User: The target is the nucleoside diphosphate kinase regulator from Massilia, possibly just one domain: MTHKLPRIFVSSTDFERLMARLRALPIADADRLQGLADELDRADVRDCRAMPADVVMMGSTVTFAIGTGADLTLTLVYPDEMDGQADRISVFAPVGSALLGLPVGARIEWPRPDGLTQLITIKQVS

The starting minibinder, 65 residues long, is: MTDEEEQLFRLKKYSKYFDAMDDDGLEDLFYVIYQNVGALAGKELPLEKHKKIFREFLAKWRAEQ

The two are predicted to dock like this:
């Protein structure tokens, strides 16, 4: 894995729900999400009252930059919470997985399907 | 909605960001949308079909600016 920075922060509630969702997946789907499972296995798991205020959690609305382009604003949800809303992103989509647990100011590289790399910079979390 | 309609719905929503993006940024945005629609559908979407939809939308949007 090319992610070399500190462990992500995950609330105990989000950790338990994410792990339960990952364990319920068919074997074929679990391989697609190995990166997320690995990040969760090494995460700094905290009670939600001890979470840093500027960290992406499930349900967070995140403003982030991709590369040198404009900021995008999306809400991080589980797939069943997309509710036909264009500004919701699944935690199981690659970008959604990359955002979880990172603070404002974090920069992360995530692979595109074409072999190039997305650079993501977190600007705001609410 | 179909997967294609989901993509178009999101492209319409995000077209407000197109002016601030170069070609590399627009390609990154395409992949964000493509992968998110795929996650919603629970499958890998036909990449070249969805790239064509993106290119046609972008060309139309540019012609209207």
């Amino acid at each position: 894995m090319t992610h070399k920075l500190p462990r992500i922060f995950v609330s105990s509630t989000d950790f338990e729900r994410l792990m339960a969702r990952l364990r319920a997946l068919p074997i074929a789907d679990a391989d697609r999400l190995q990166g997320l499972a690995d990040e969760l296995d090494r995460a700094d798991v905290r009670d939600c009252r001890a979470m840093p205020a500027d960290v992406v959690m499930m349900g967070s609305t995140v403003t982030f930059a991709i590369g040198t382009g404009a900021d995008l604003t999306l809400t991080l949800v589980y797939p069943d919470e997309m509710d036909g809303q264009a500004d919701r992103i699944s935690v199981f989509a690659p970008v959604g997985s990359a955002l979880l647990g990172l603070p404002v100011g974090a920069r992360i590289e995530w692979p595109r399907p074409d072999g190039l790399t997305q650079l993501i910079t977190i600007k705001q979390v609410s | 909605m179909t997967d294609e309609e989901e993509q178009l719905f999101r492209l319409k929503k995000y077209s407000k960001y197109f002016d601030a993006m170069d070609d590399d940024g627009l390609e990154d945005l395409f992949y964000v949308i493509y992968q998110n629609v795929g996650a919603l559908a629970g499958k890998e979407l036909p990449l070249e079909k969805h790239k064509k939809i993106f290119r046609e939308f972008l060309a139309k949007w540019r012609a209207e600016q």

Where do they meet?

Reply: The binder's first helix lies along target residues Ala70 to Leu74 and the loop around Ala86. Its second helix runs from target Ile66 and Arg112 across the Arg88 to Ser90 strand to Met82. All structures here are computed, as is every verdict on binding; nothing is measured.

User: What does R10H+Y17V do?

Reply: It gives a predicted loss. In the binder's first helix, Arg10 hydrogen-bonds to the target's Gln85 backbone, whereas histidine bonds to that of Ala86. Tyr17 rests against target Ala70, Asp71 and Leu72, which valine hardly reaches. Shorter side chains may cost contact at either position.

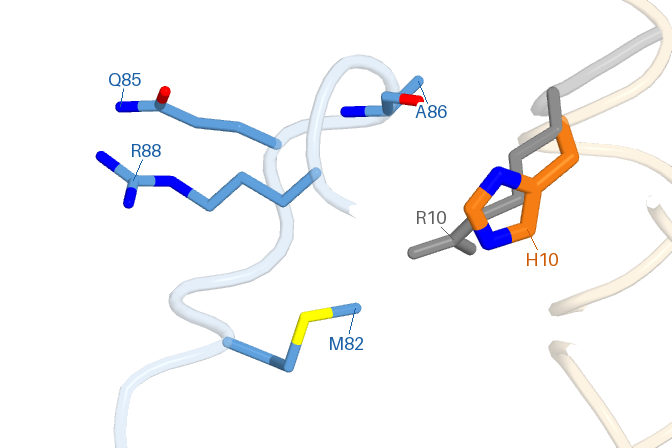
R10H near target Met82, Gln85 and Ala86, with the old side chain gray, the new one orange and target residues blue. Each close-up shows one of several predicted models, with close polar atoms joined by dashes; the description keeps to bonds found in a majority of the models.

User: And F9H+Q35I?

Reply: This design ranks far lower, with no reliable placement on the target. Binder Phe9, in the first helix, had covered target Gly84 and Ala86; Gln35, in the second, lay against Pro94 and Pro113. Histidine is more polar and isoleucine branches near the backbone, so either might fit poorly.

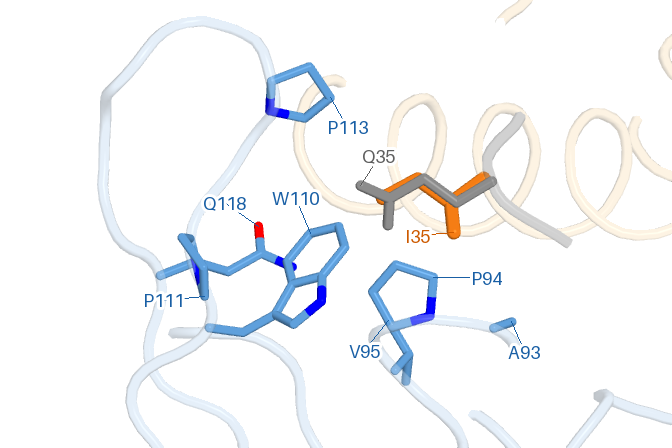
Q35I beside target Pro94, Trp110 and Pro113.

User: How does Y17I+L29Y fare?

Reply: Predicted binding is much weaker, and the binding geometry becomes uncertain. Binder Tyr17 and second-helix Leu29 both touch target Leu72 in the starting design. Shrinking one while enlarging the other plausibly spoils their shared hydrophobic fit.

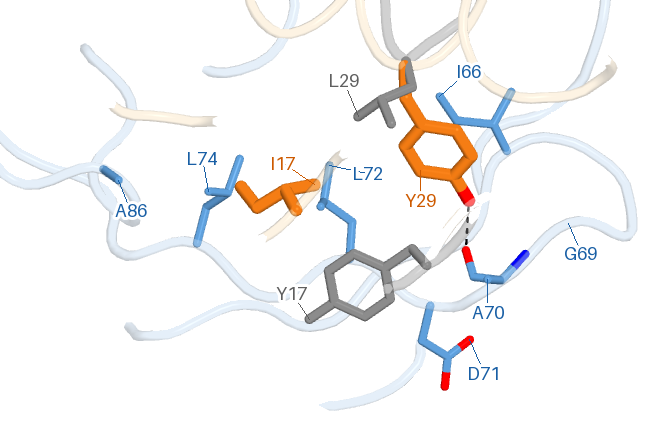
L29Y and Y17I around target Ile66, Ala70 and Leu72.

User: What about D28P+L29K?

Reply: The pair is predicted to destabilize the complex greatly, leaving no dependable model. Binder Asp28 had formed a salt bridge with target Arg112 and contacted Ile66 and Gln118. Proline removes that charge and may distort the second helix, while lysine brings a charge toward the target's nonpolar Leu72.

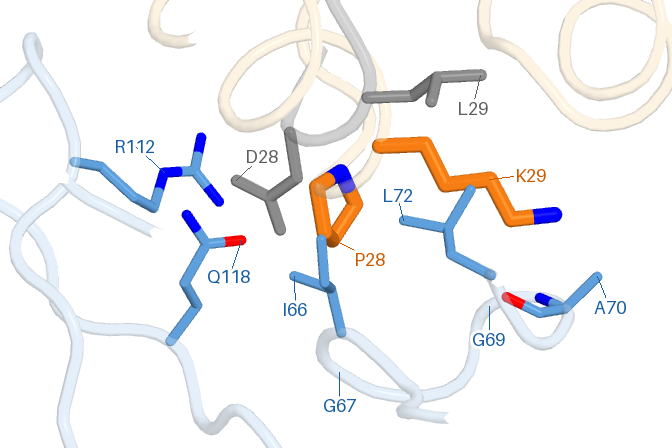
D28P and L29K near target Ile66, Leu72 and Arg112.

User: What happens with R10L+L40N?

Reply: It underperforms in silico, and its position on the target is unresolved. Leucine cannot make binder Arg10's side-chain hydrogen bond. In the second helix, asparagine is shorter and more polar than Leu40, so probably a poorer partner for target Met82.

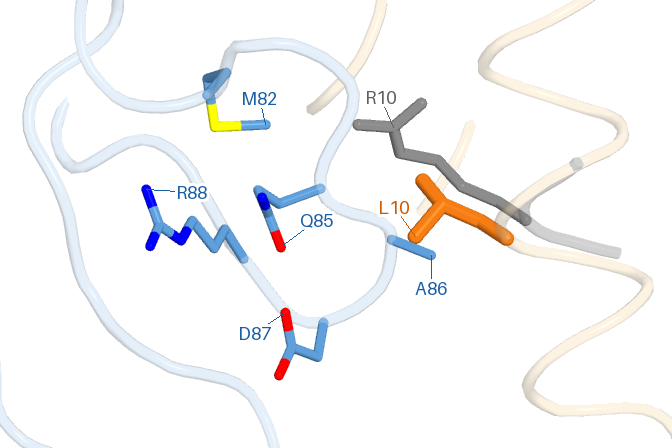
R10L beside target Gln85, Ala86 and Asp87.

User: And Q35I+L40I?

Reply: The predicted loss is large, with no trustworthy bound arrangement. Two β-branched residues enter the binder's second helix, where the originals met target Pro94, Pro113 and Met82. Both designs containing Q35I fall sharply, which casts suspicion on it without isolating it.

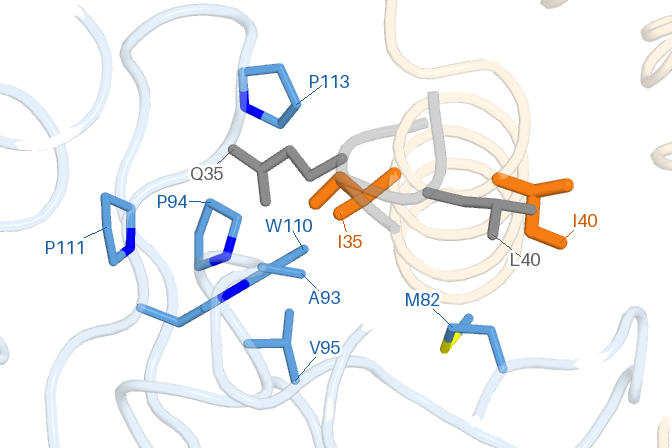
Q35I and L40I near target Met82, Pro94 and Pro113.

User: How does K13E+Y14L compare?

Reply: It ranks higher and becomes the best design so far. In the binder's first helix, Glu13 touches target Ala86 as lysine did. Leu14 only grazes target Leu74 and Ala86, losing tyrosine's hydrogen bond to the Ala86 backbone. Meanwhile binder Tyr17 gains one to the target's Thr73 backbone, so the smaller neighbor may let the helix settle differently. Both edits carry forward.

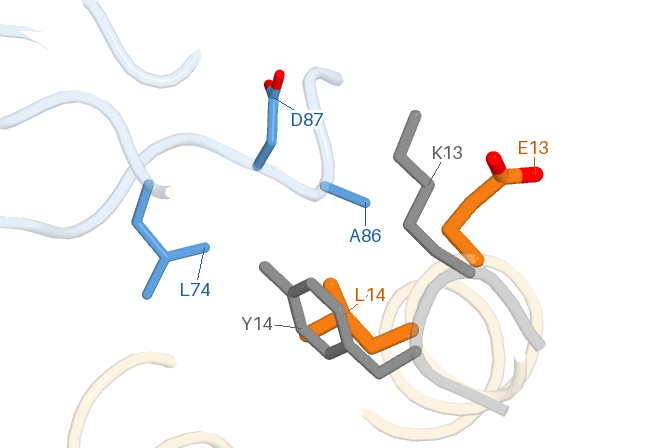
Y14L and K13E beside target Leu74, Ala86 and Asp87.

User: What does L29Y+N36G do from there?

Reply: It ranks far below the best design so far, and no convincing complex emerges. Binder Asn36, in the second helix, had hydrogen-bonded to the target backbone at Arg88 and Ser90 and leaned on Ile89. Glycine gives up those side-chain contacts and tends to loosen helices, while Tyr29 may crowd target Leu72.

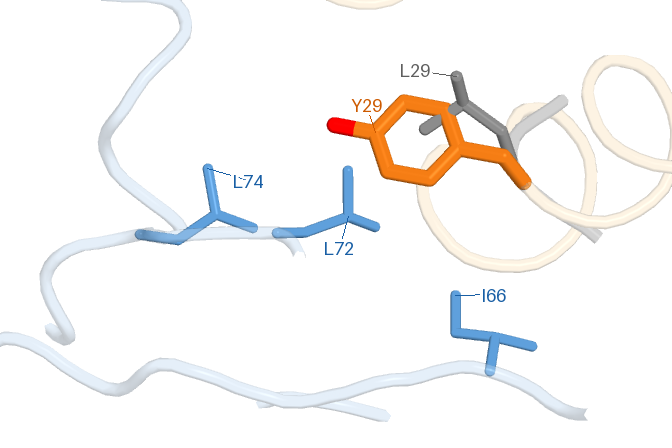
L29Y among target Ile66, Leu72 and Leu74.

User: And E13Q+M21F?

Reply: Predicted binding is weaker. Binder Gln13 still touches target Ala86. In the loop between the binder's helices, Phe21 keeps methionine's contacts with target Ala70 and Leu72 and adds Ile66 and Gly69. Hydrogen bonds also appear from binder Asp28's backbone to target Gln118 and from binder Tyr31 to target Asp114. These added contacts leave the loss unexplained.

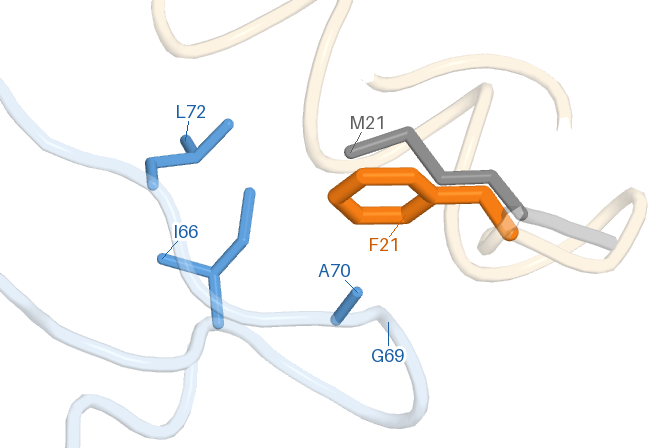
M21F beside target Ile66, Gly69, Ala70 and Leu72.

User: What about F9L+L40K?

Reply: This is a predicted gain, making it the best design so far. Binder Leu9 keeps target Gly84 and Ala86 but loses the Gln85 contact that phenylalanine had acquired. Binder Lys40 still lies against target Met82 and adds a salt bridge with Asp83. Its hydrocarbon stem and charged tip suit those neighbors and probably explain the gain, though the edits come together.

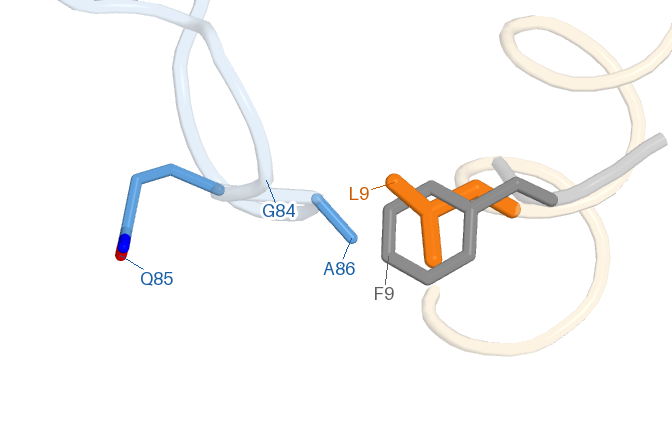
F9L against target Gly84, Gln85 and Ala86.

User: How does L9F+K43R fare?

Reply: It outperforms the best design so far in silico and replaces it. The restored binder Phe9 regains target Gln85, while loop residue 43 has no lasting target contact as lysine or arginine. Binder Arg10 now also rests on target Met82, and binder Tyr17 leaves target Asp71. The ring's broader coverage may help, but an indirect effect of Arg43 remains possible.

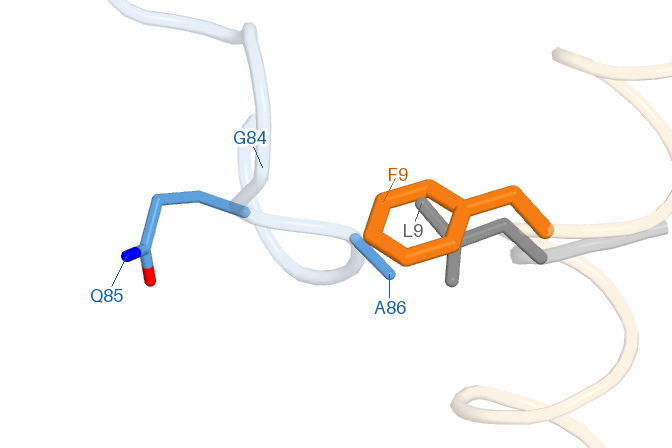
L9F against target Gly84, Gln85 and Ala86.

User: And D28W+Y31K?

Reply: A large predicted loss follows, with the binder's placement in doubt. By now binder Asp28 pairs with target Arg112, hydrogen-bonds to Gln118 and touches Ile66 and Trp110. One turn along, binder Tyr31 covers target Trp110 and Arg112 to Asp114. The edits remove an acid and add a positive charge near Arg112, probably an unfavorable combination.

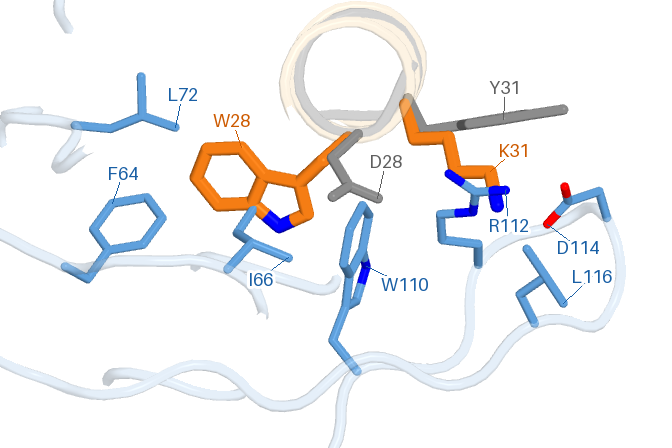
D28W and Y31K, laid onto the earlier design's pose, near target Ile66, Trp110 and Arg112.

User: What does R10S+M21I do?

Reply: It ranks much lower and yields no reliable complex. Serine is probably too short to replace binder Arg10, which now hydrogen-bonds to the target backbone at both Met82 and Gln85. Branched isoleucine may also meet target Leu72 less easily than the binder's flexible Met21.

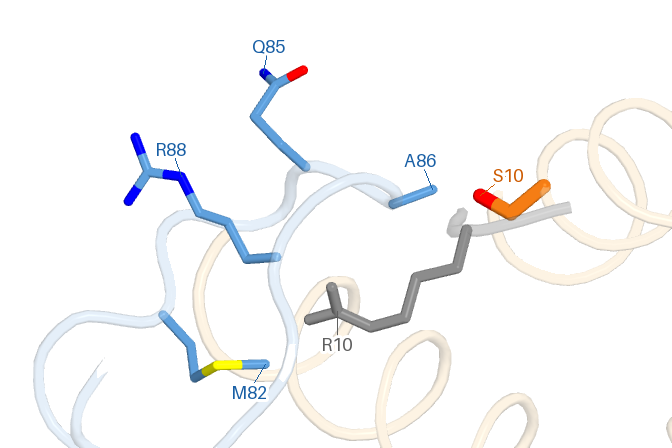
R10S near target Met82, Gln85 and Ala86.

User: What about F9N+D28W?

Reply: Predicted binding is far weaker, and the docking is uncertain. Asparagine gives up binder Phe9's broad face against target Gly84 to Ala86. Tryptophan again removes the salt bridge to target Arg112 and may be too bulky beside Ile66 and Trp110.

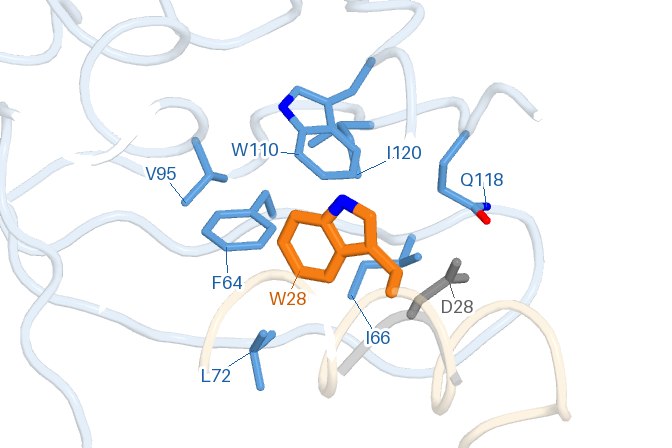
D28W among target Ile66, Trp110 and Gln118.

User: And D28Y+L29V?

Reply: It underperforms badly in silico, without a dependable bound structure. Tyrosine cannot supply binder Asp28's charge, and valine has less reach than Leu29 toward target Leu72. Every replacement of Asp28 accompanies a large loss, consistent with a need for its carboxylate, although each has a partner edit.

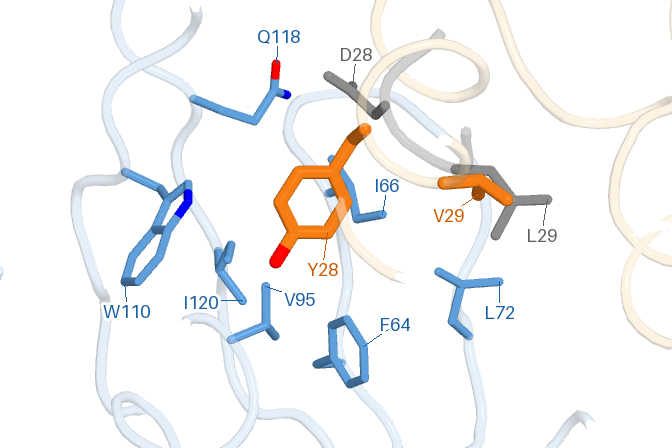
D28Y and L29V near target Ile66, Leu72 and Trp110.

User: How does R10T+N36R compare?

Reply: It is predicted to destabilize the complex severely, and no clear binding mode remains. Threonine lacks binder Arg10's reach, while arginine is likely too long to reproduce binder Asn36's hydrogen bonds to the target's Arg88 and Ser90 backbone.

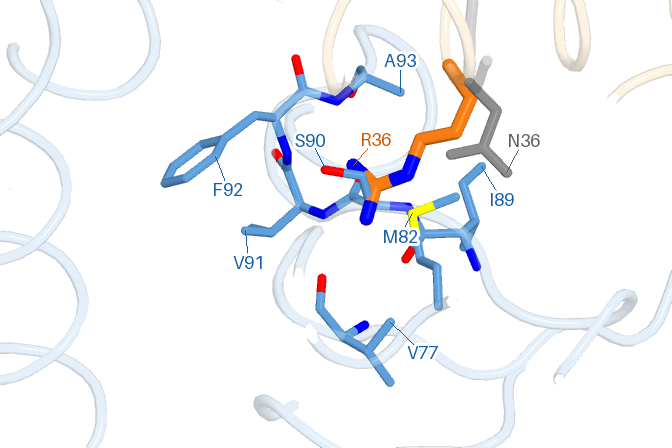
N36R, laid onto the earlier design's pose, near target Met82, Ile89 and Ser90.

User: Which design is best overall?

Reply: The one carrying K13E+Y14L+L40K+K43R ranks far above the start and has a confidently predicted interface. Its sequence is: MTDEEEQLFRLKELSKYFDAMDDDGLEDLFYVIYQNVGAKAGRELPLEKHKKIFREFLAKWRAEQ

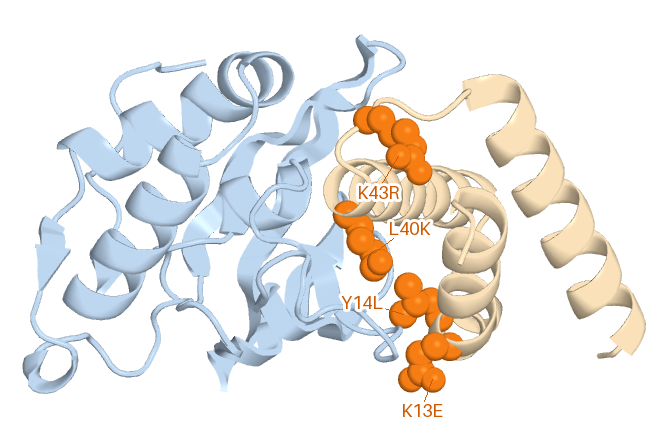
The whole final complex, with the target pale blue, the binder pale orange and side chains that differ from the start as orange spheres.

User: What does this target want from a binder?

Reply: The predictions favor hydrogen bonds to its backbone: a long donor at binder Arg10 for target Met82 and Gln85, a compact amide at binder Asn36 for target Arg88 and Ser90, and binder Tyr17 for target Thr73. They also favor complementary charges, with binder Glu27 and Asp28 facing target Arg112, and binder Lys40 facing target Asp83.

For packing, they favor binder Leu29, Met21 and Tyr17 around target Leu72, and binder Leu14 by target Leu74. Binder Phe9 covers the target's Ala86 loop, where leucine is also tolerated, and binder Tyr31 and Gln35 meet target Trp110 and Pro113. Binder Glu13 and Arg43 come along with gains, but their roles are unclear.

Since the edits come in pairs, single-position preferences remain inferences. The predictions argue against shortening binder residues 10 or 17, putting small polar residues at 9, losing the acid at 28, resizing 29 or 36, and placing isoleucine at 35.